Designing a helical minibinder against the Rap1a immunity protein domain-containing protein from Rhizobium

The target here is the Rap1a immunity protein domain-containing protein from Rhizobium, shown as a sequence that may be only one domain of the full protein. The site poses a mixed chemical problem. Its centre is a helical surface where greasy side chains sit beside a threonine, and around that centre lie basic residues, an acidic one, several asparagines and loops with exposed backbone. A binder must therefore cover the apolar patch while answering the charges and polar groups at its edges. Both the structures and the outcomes described below were computed, not measured, so real binding experiments might tell a different story.

Target sequence: MKRPAVLRFVLPLLALFSSTTAHADPAFMTGNKLFEYCQTNRLFVVGYMMGVVDKGLYDSSAADYGLTREPDSRELKVIGTFVRTNRCVPDGATSGQMVDVICKWLNEHPADRHKYGPTLINNAFAEVWPCE

The starting binder was a minibinder of 94 residues, built mainly of helices, with helices 2 and 3 supplying most of the interface.

Starting binder sequence: SSKLDELEEKLVSLALKMGGPSGEFMAAKIRRLIELYREGKEAGDITQSEKELIAAFLSQLVKQIYFYLGDDQDPDDLSAEELIAMIREVIVNN

Predicted structure:
């Protein structure tokens, strides 16, 4: 079995960074926790959902604005492709309706609740409001 | 190239195992990233920085797919580490 050579050359630098803190999880929220809030603190679910949706809008809008200025930029096309989500929430949907969709989805998919909150919100919205 | 076509086929096939609109959207995302690479290679103007970005995003999508699939991974499929290594060989080291 071959040993990776790169480990020998980066060890001193990694040791400095690896020994300082525990890494945060990729997201703060799991579906289990979010589902618990669906039952005990619905306003928290509204706030969390709005944050996830707003961040997605921010990312998409930033990439779209850049492409308006530089339509041939490969870097911006790559970034825009990566950050797009498959959720197209109707203009008339209320935050209450959106949370109902999330909480119903979580109730119906107990096997997925260990997954991360933004993924599950995206799945819930994509199921009822896919783009195209 | 045939290596790029093989990589694309493996990644798209993997994405489609997610099922439903989520799988189709992920497959489309992978195809578009590979299309951008292919266009830059054909034009002769793709930079190493752009190759690294495309490879990093494709690798992240592989991790997201396997996180979504969980324990449903087919033992005949390449592992995430093997796919990420293939992405780097085909996209970055070429």
């Amino acid at each position: 079995m071959k040993r990776p050579a790169v480990l020998r050359f980066v060890l001193p630098l990694l040791a400095l960074f690896s020994s300082t803190t525990a890494h945060a999880d990729p997201a703060f929220m799991t579906g289990n926790k979010l589902f618990e809030y669906c039952q005990t603190n619905r306003l928290f679910v509204v706030g969390y959902m709005m944050g996830v949706v707003d961040k997605g809008l921010y990312d998409s809008s930033a990439a779209d604005y850049g492409l308006t200025r530089e339509p041939d930029s490969r870097e911006l096309k790559v970034i825009g492709t990566f950050v797009r989500t498959n959720r197209c929430v109707p203009d008339g949907a209320t935050s209450g309706q959106m949370v109902d969709v999330i909480c119903k989805w979580l109730n119906e998919h107990p096997a997925d609740r260990h997954k991360y909150g933004p993924t599950l919100i995206n799945n819930a919205f994509a199921e009822v409001w896919p783009c195209e | 190239s045939s290596k790029l076509d093989e990589l694309e086929e493996k990644l798209v096939s993997l994405a489609l195992k997610m099922g439903g609109p989520s799988g189709e959207f992920m497959a489309a995302k992978i195809r578009r990233l590979i299309e951008l690479y292919r266009e830059g290679k054909e034009a002769g103007d793709i930079t190493q920085s752009e190759k690294e970005l495309i490879a990093a995003f494709l690798s992240q999508l592989v991790k997201q797919i396997y996180f979504y699939l969980g324990d449903d991974q087919d033992p005949d499929d390449l592992s995430a580490e093997e796919l990420i290594a293939m992405i780097r060989e085909v996209i970055v080291n070429n």

In the starting model, binder Leu33 and Leu36 on helix 2 and Leu53, Ile54, Phe57 and Leu61 on helix 3 covered an apolar strip of the target centred on Val78 and Phe82. Binder Asp45 and Glu50 formed salt bridges with target Arg74. Binder Phe25 lay against target Arg84, Thr85 and Asn86, and binder Lys29 hydrogen-bonded to the backbone of target Phe82 and Arg84. At the far end, binder Phe67 rested on target Lys115 and Tyr116.

The first mutant carried Lys63Leu, on helix 3 of the binder. Lys63 had no steady contact with the target. The edit was predicted to improve binding, a plain gain, and this mutant became the running best. Leu63 did not touch the target either. Elsewhere, binder Pro21 now packed against target Asn123 and Ala126, and the backbone of binder Ser22 hydrogen-bonded to Asn123, while Phe67 and Tyr68 let go of target Lys115. With no contact of its own at position 63, the edit's benefit is not explained by the interface.

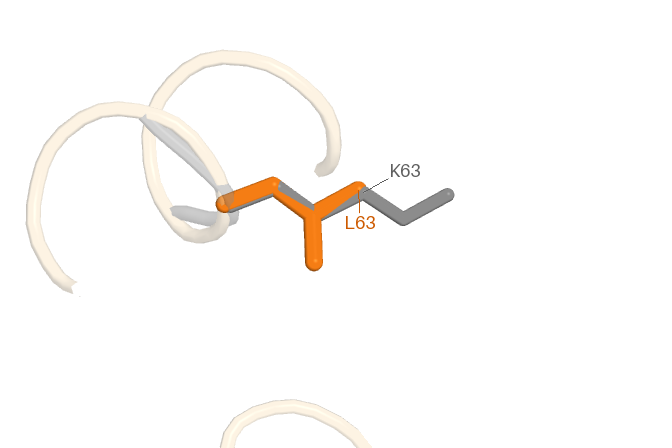
Close-up of Lys63Leu, with the old side chain in gray and the new one in orange; target residues would be blue, but none is close enough to be drawn. These views use one predicted model apiece and draw its polar contacts as dashes; the text counts only contacts that most of the models share.

The next mutant combined Leu33Tyr with Asp71Glu. Leu33, on helix 2, packed on target Val78 and Thr81; Asp71, in a loop, had no steady contact. Together the edits were expected to hurt, and the running best stayed in place. Tyr33 kept both packing contacts and added a side-chain hydrogen bond to the backbone of Val78 and Phe82, while Glu71 remained free of the target. Binder Arg32 now lay near target Lys77, a pairing of like charges, and Pro21 and Ser22 lost their contacts with Asn123. A likely reason is that the larger, more polar tyrosine fitted this apolar spot less well than leucine, though the pair was not separated.

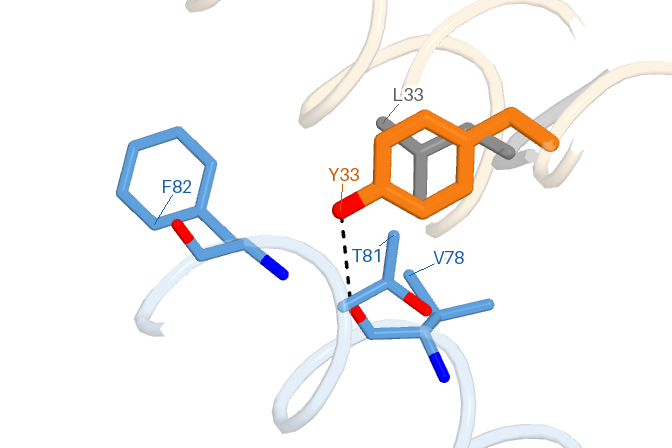
Close-up of Leu33Tyr, with target Val78, Thr81 and Phe82.

Leu78Pro was then tried alone on the running best. Leu78 sat in a binder loop and made no steady contact with the target. The modelled interface neither improved nor deteriorated appreciably, so the edit was not carried forward. Pro78 also stayed clear of the target, and the only recorded loss was the packing of binder Pro21 on Asn123. Proline is often tolerated in loops, which may be why so little changed.

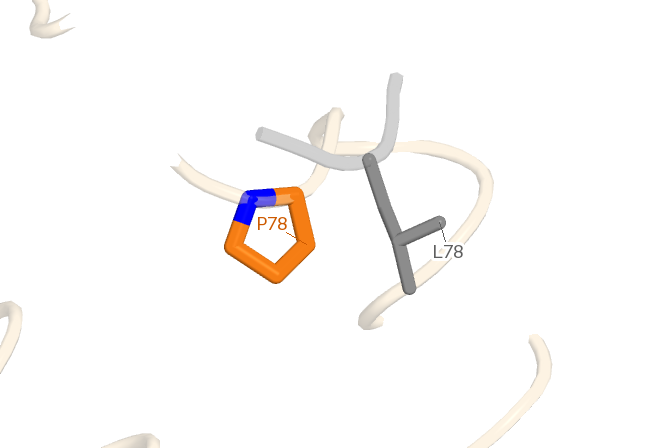
Close-up of Leu78Pro, with no target residue close enough to be drawn.

Another mutant joined Phe25Tyr and Asp45Glu. Phe25, on helix 2, packed on target Arg84, Thr85 and Asn86, and Asp45, in a loop, held a salt bridge with target Arg74. This combination was predicted to impair binding, and the running best was kept. Tyr25 retained all three packing contacts and gained a side-chain hydrogen bond to the backbone of Arg84. Glu45, by contrast, only grazed Arg74, even though it carried the same charge as aspartate. The longer side chain may have suited that spot less well, but the two edits were made together and the loss cannot be assigned to either.

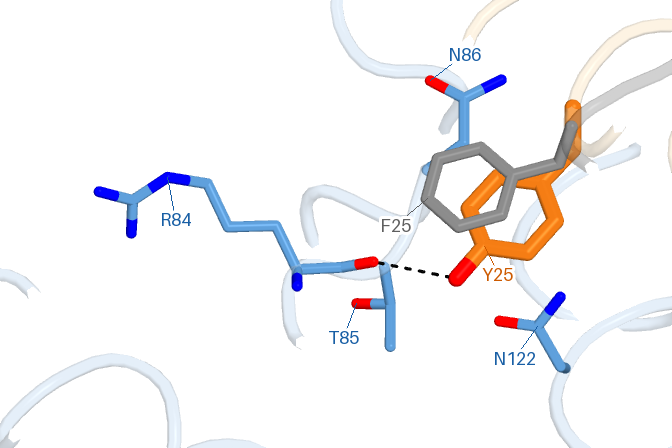
Close-up of Phe25Tyr, with target Arg84, Thr85, Asn86 and Asn122.

Phe25His and Leu33Ala came next as a pair. In the running best, Phe25 packed on target Arg84, Thr85 and Asn86, and Leu33 on Val78 and Thr81. The outcome was a predicted loss, and neither edit was retained. His25 hydrogen-bonded through its side chain to the backbone of Arg84 and still packed on Thr85 and Asn86. Ala33 had no steady contact with the target at all. Alanine is probably too small to cover the apolar surface that leucine had covered, although the histidine may have contributed to the loss as well.

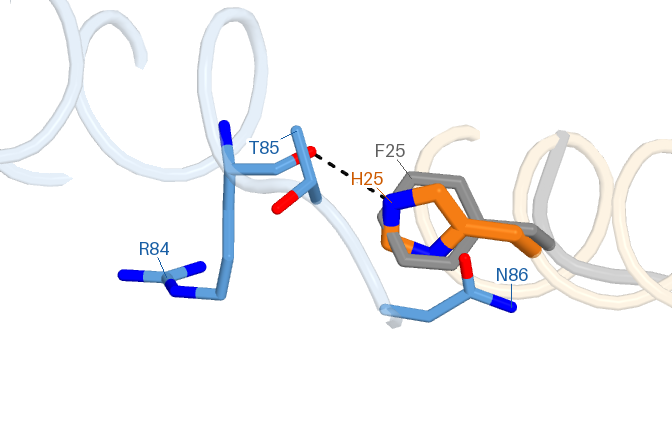
Close-up of Phe25His, with target Arg84, Thr85 and Asn86.

Phe67Ile tested the far end of helix 3, where binder Phe67 packed on target Phe28 and Tyr116. Affinity was expected to stay about the same, and the running best was unchanged. Ile67 kept its contact with Tyr116 but gave up the one with Phe28, and Pro21 lost its packing on Asn123. Both side chains are apolar, which may explain why the exchange mattered so little.

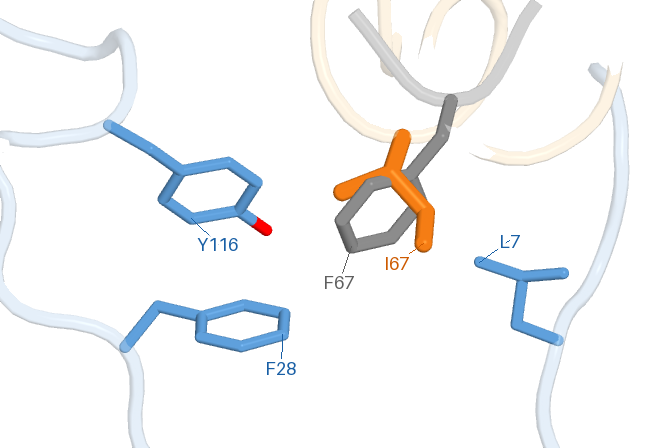
Close-up of Phe67Ile, with target Leu7, Phe28 and Tyr116.

The following mutant paired Arg32Pro with Asp71Leu. Arg32, on helix 2, packed on target Thr81, and Asp71, in its loop, had no steady contact. The pair was expected to reduce affinity, so the running best stood. Pro32 still packed on Thr81, and Leu71 touched nothing on the target. Binder Pro21 and Ser22 lost their contacts with target Asn123 and Ala126. Proline fits poorly within a helix because it lacks a backbone N–H, and that may have contributed, but the model does not show which edit was responsible.

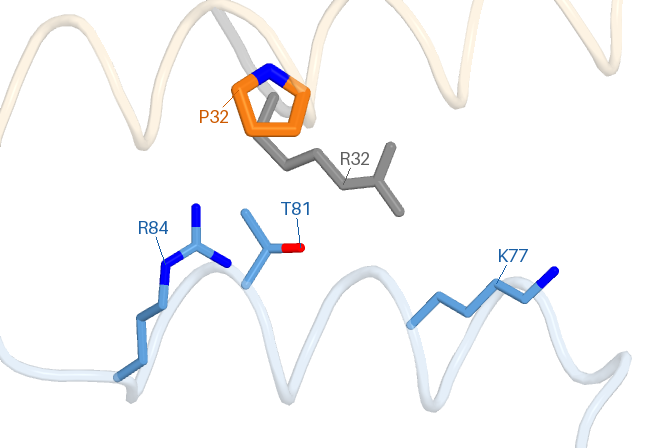
Close-up of Arg32Pro, with target Lys77, Thr81 and Arg84.

Leu33Pro was a single edit in the same helix, again replacing the leucine that packed on target Val78 and Thr81. Here the modelled interface deteriorated badly, and the edit was dropped. Pro33 kept Thr81 but lost Val78. The contacts of Pro21 and Ser22 with Asn123 and Ala126 disappeared too, while binder Leu36 picked up target Arg74. With no second edit to share the blame, the large loss belongs to proline at this position, probably because it disturbed the helix as well as shrinking the apolar contact.

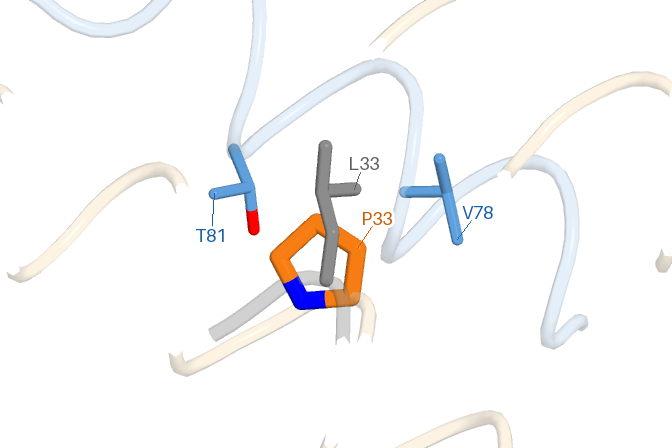
Close-up of Leu33Pro, with target Val78 and Thr81.

Leu53Ile changed a helix 3 residue that packed on target Glu75 and Val78. It brought no appreciable predicted change, and the running best remained as it was. Ile53 held the same two contacts, and binder Lys29 and Gln64 gained packing on target Thr81 and Phe82 respectively. Leucine and isoleucine are similar in size and equally apolar, so a near-neutral result is unsurprising.

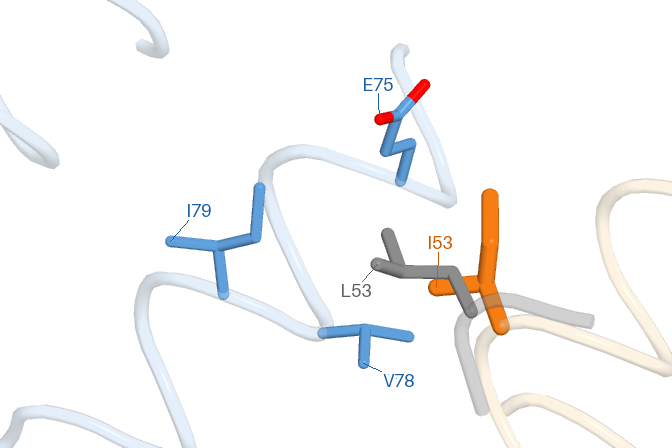
Close-up of Leu53Ile, with target Glu75, Val78 and Ile79.

Glu81Ile fell on helix 4, where Glu81 had no steady contact with the target. Predicted binding was essentially level with that of the running best, which was kept. Ile81 made no steady contact either, and Pro21 lost its packing on Asn123. A position this detached from the target would be expected to have little direct influence.

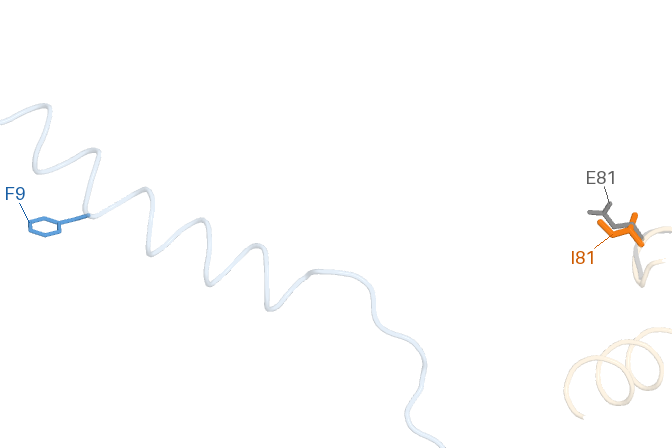
Close-up of Glu81Ile, with target Phe9.

Leu61Lys altered a helix 3 residue that packed on target Phe82. The mutant was predicted to impair binding severely, and the running best was retained. Lys61 still packed on Phe82, so the contact itself survived; Pro21 again lost Asn123. The likely cost was placing a charged side chain against an aromatic, apolar surface where leucine had been at home.

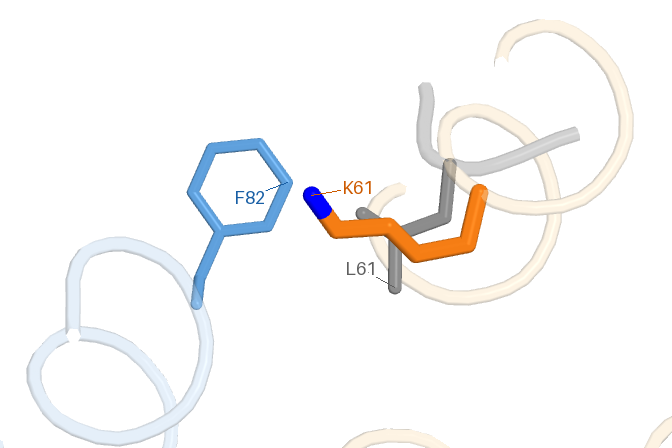
Close-up of Leu61Lys, with target Phe82.

Phe25Asp and Phe57Val were introduced together. Phe25 packed on target Arg84, Thr85 and Asn86, and Phe57, on helix 3, packed on target Val78, Ile79 and Phe82. The pair was expected to enhance affinity by a large margin, and this mutant became the running best. Asp25 formed a salt bridge with Arg84 and still packed on Asn86, while Val57 kept Val78 and Phe82 but released Ile79. Pro21 gained a backbone hydrogen bond to Asn86 and packing on Glu127, and Ser22 gained a hydrogen bond to Asn122. Opposite charges at Asp25 and Arg84 offer a plausible reason, yet the share owed to the smaller Val57 is unknown.

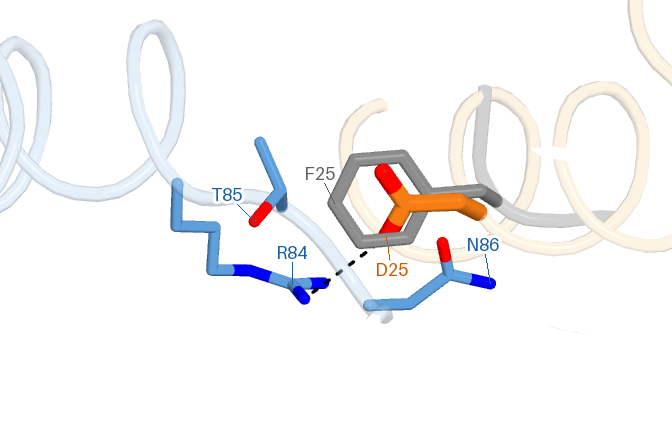
Close-up of Phe25Asp, with target Arg84, Thr85 and Asn86.

Lys29Tyr and Gln60Phe were then placed on the new running best. Lys29 packed on target Thr81 and Arg84 and hydrogen-bonded through its side chain to the backbone of Phe82 and Arg84; Gln60 packed on Phe82. A large predicted loss followed, and both edits were discarded. The model gave no trustworthy placement of the mutant on the target, so no new contacts can be described for either residue. Replacing lysine removed a charged, hydrogen-bonding side chain, which may have mattered, but the two edits cannot be told apart.

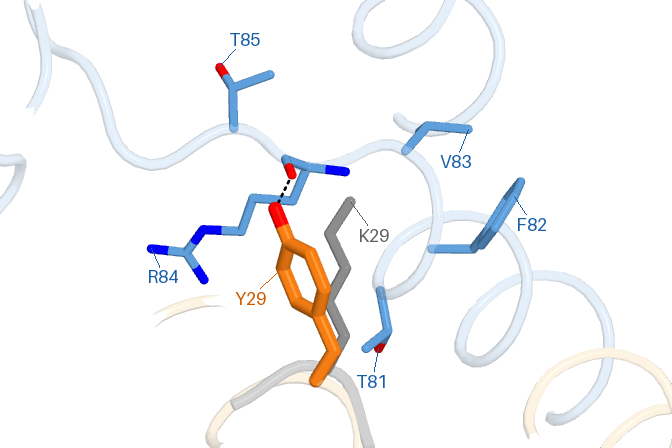
Close-up of Lys29Tyr, with target Thr81, Phe82, Val83, Arg84 and Thr85.

The next pair was Asp45Ala plus Ile54Phe. Asp45 held its salt bridge with target Arg74, and Ile54, on helix 3, packed on target Val78. Together they were expected to hurt, and the running best did not change. Ala45 hardly reached Arg74, whereas Phe54 packed on both Arg74 and Val78. Binder Ile46 lost its packing on Arg74, and Pro21 its contact with Glu127. Uncharged alanine cannot replace the salt bridge, a probable part of the loss, though the bulkier Phe54 may also have played a role.

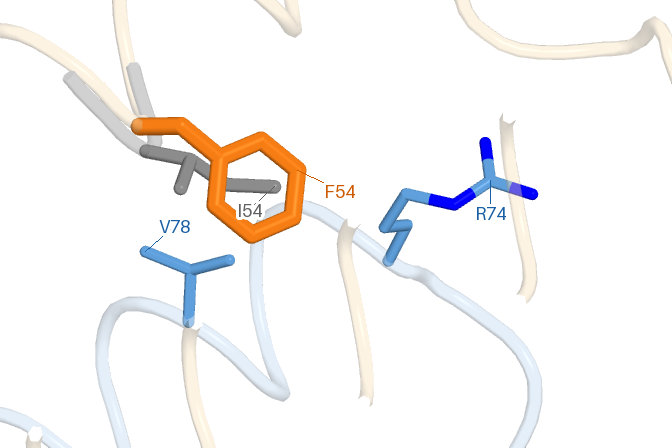
Close-up of Ile54Phe, with target Arg74 and Val78.

Leu53Ile was repeated, now beside Asp25 and Val57. Leu53 packed on target Glu75 and Val78, as before. Once more the prediction was about even, and leucine stayed in the running best. Ile53 reproduced both contacts, in keeping with the close similarity of the two side chains.

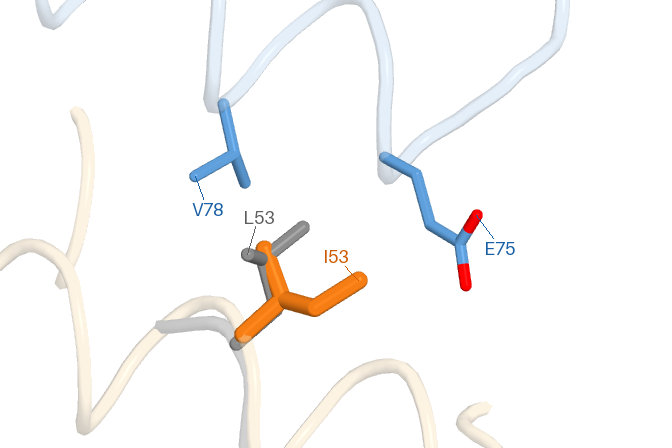
Close-up of Leu53Ile in the binder carrying Asp25 and Val57, with target Glu75 and Val78.

Ser49Lys was made at a helix 3 position where the serine only brushed target Glu75. Predicted affinity hardly moved, and the edit was not adopted. Lys49 also did no more than brush Glu75. Opposite charges might have been expected to attract, but no salt bridge appeared in the model, consistent with the flat result.

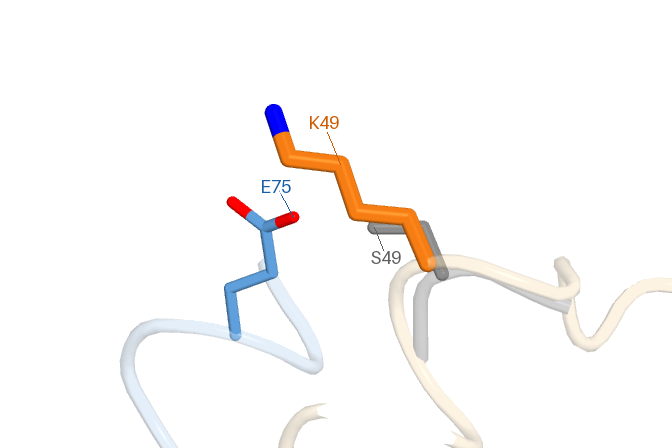
Close-up of Ser49Lys, with target Glu75.

The overall best design was therefore the starting binder with Lys63Leu + Phe25Asp + Phe57Val, predicted to bind far better than the start.

Final binder sequence: SSKLDELEEKLVSLALKMGGPSGEDMAAKIRRLIELYREGKEAGDITQSEKELIAAVLSQLVLQIYFYLGDDQDPDDLSAEELIAMIREVIVNN

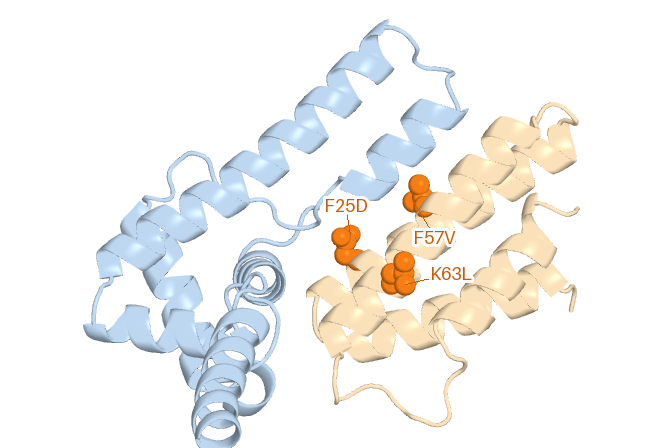
The whole final complex, with the target in pale blue, the binder in pale orange, and the side chains that differ from the start shown as orange spheres.

What this target appears to want is an apolar core with well-placed charges around it. For the core, facing target Val78, Thr81 and Phe82, the predictions favor leucine at binder positions 33 and 61. Proline at 33 and lysine at 61 were each costly on their own, while tyrosine and alanine at 33 did poorly only in company with other edits. Position 53 accepted leucine or isoleucine, and valine at 57 belonged to the best combination.

Around the core, the predictions favor acidic side chains facing target arginines: Asp25 toward Arg84, with the caveat that it arrived alongside Val57, and Asp45 toward Arg74, where both glutamate and alanine lost the firm contact in mutants that fared worse. Glu50 also bridged to Arg74 but was never varied. Lys29, which reached the backbone of Phe82 and Arg84, is best kept, though its replacement was tested only together with that of Gln60. Pro21 and Ser22 met the target's asparagines around positions 86, 122 and 123 but were not edited themselves.

Positions 49, 78 and 81 tolerated change with little effect, and position 67 accepted phenylalanine or isoleucine when tested before Asp25 and Val57 were present. Leu63 helped without touching the target, a reminder that contacts alone do not account for every prediction. The things to avoid are proline within helix 2, charge placed against Phe82, and the loss of the acidic partner for Arg74.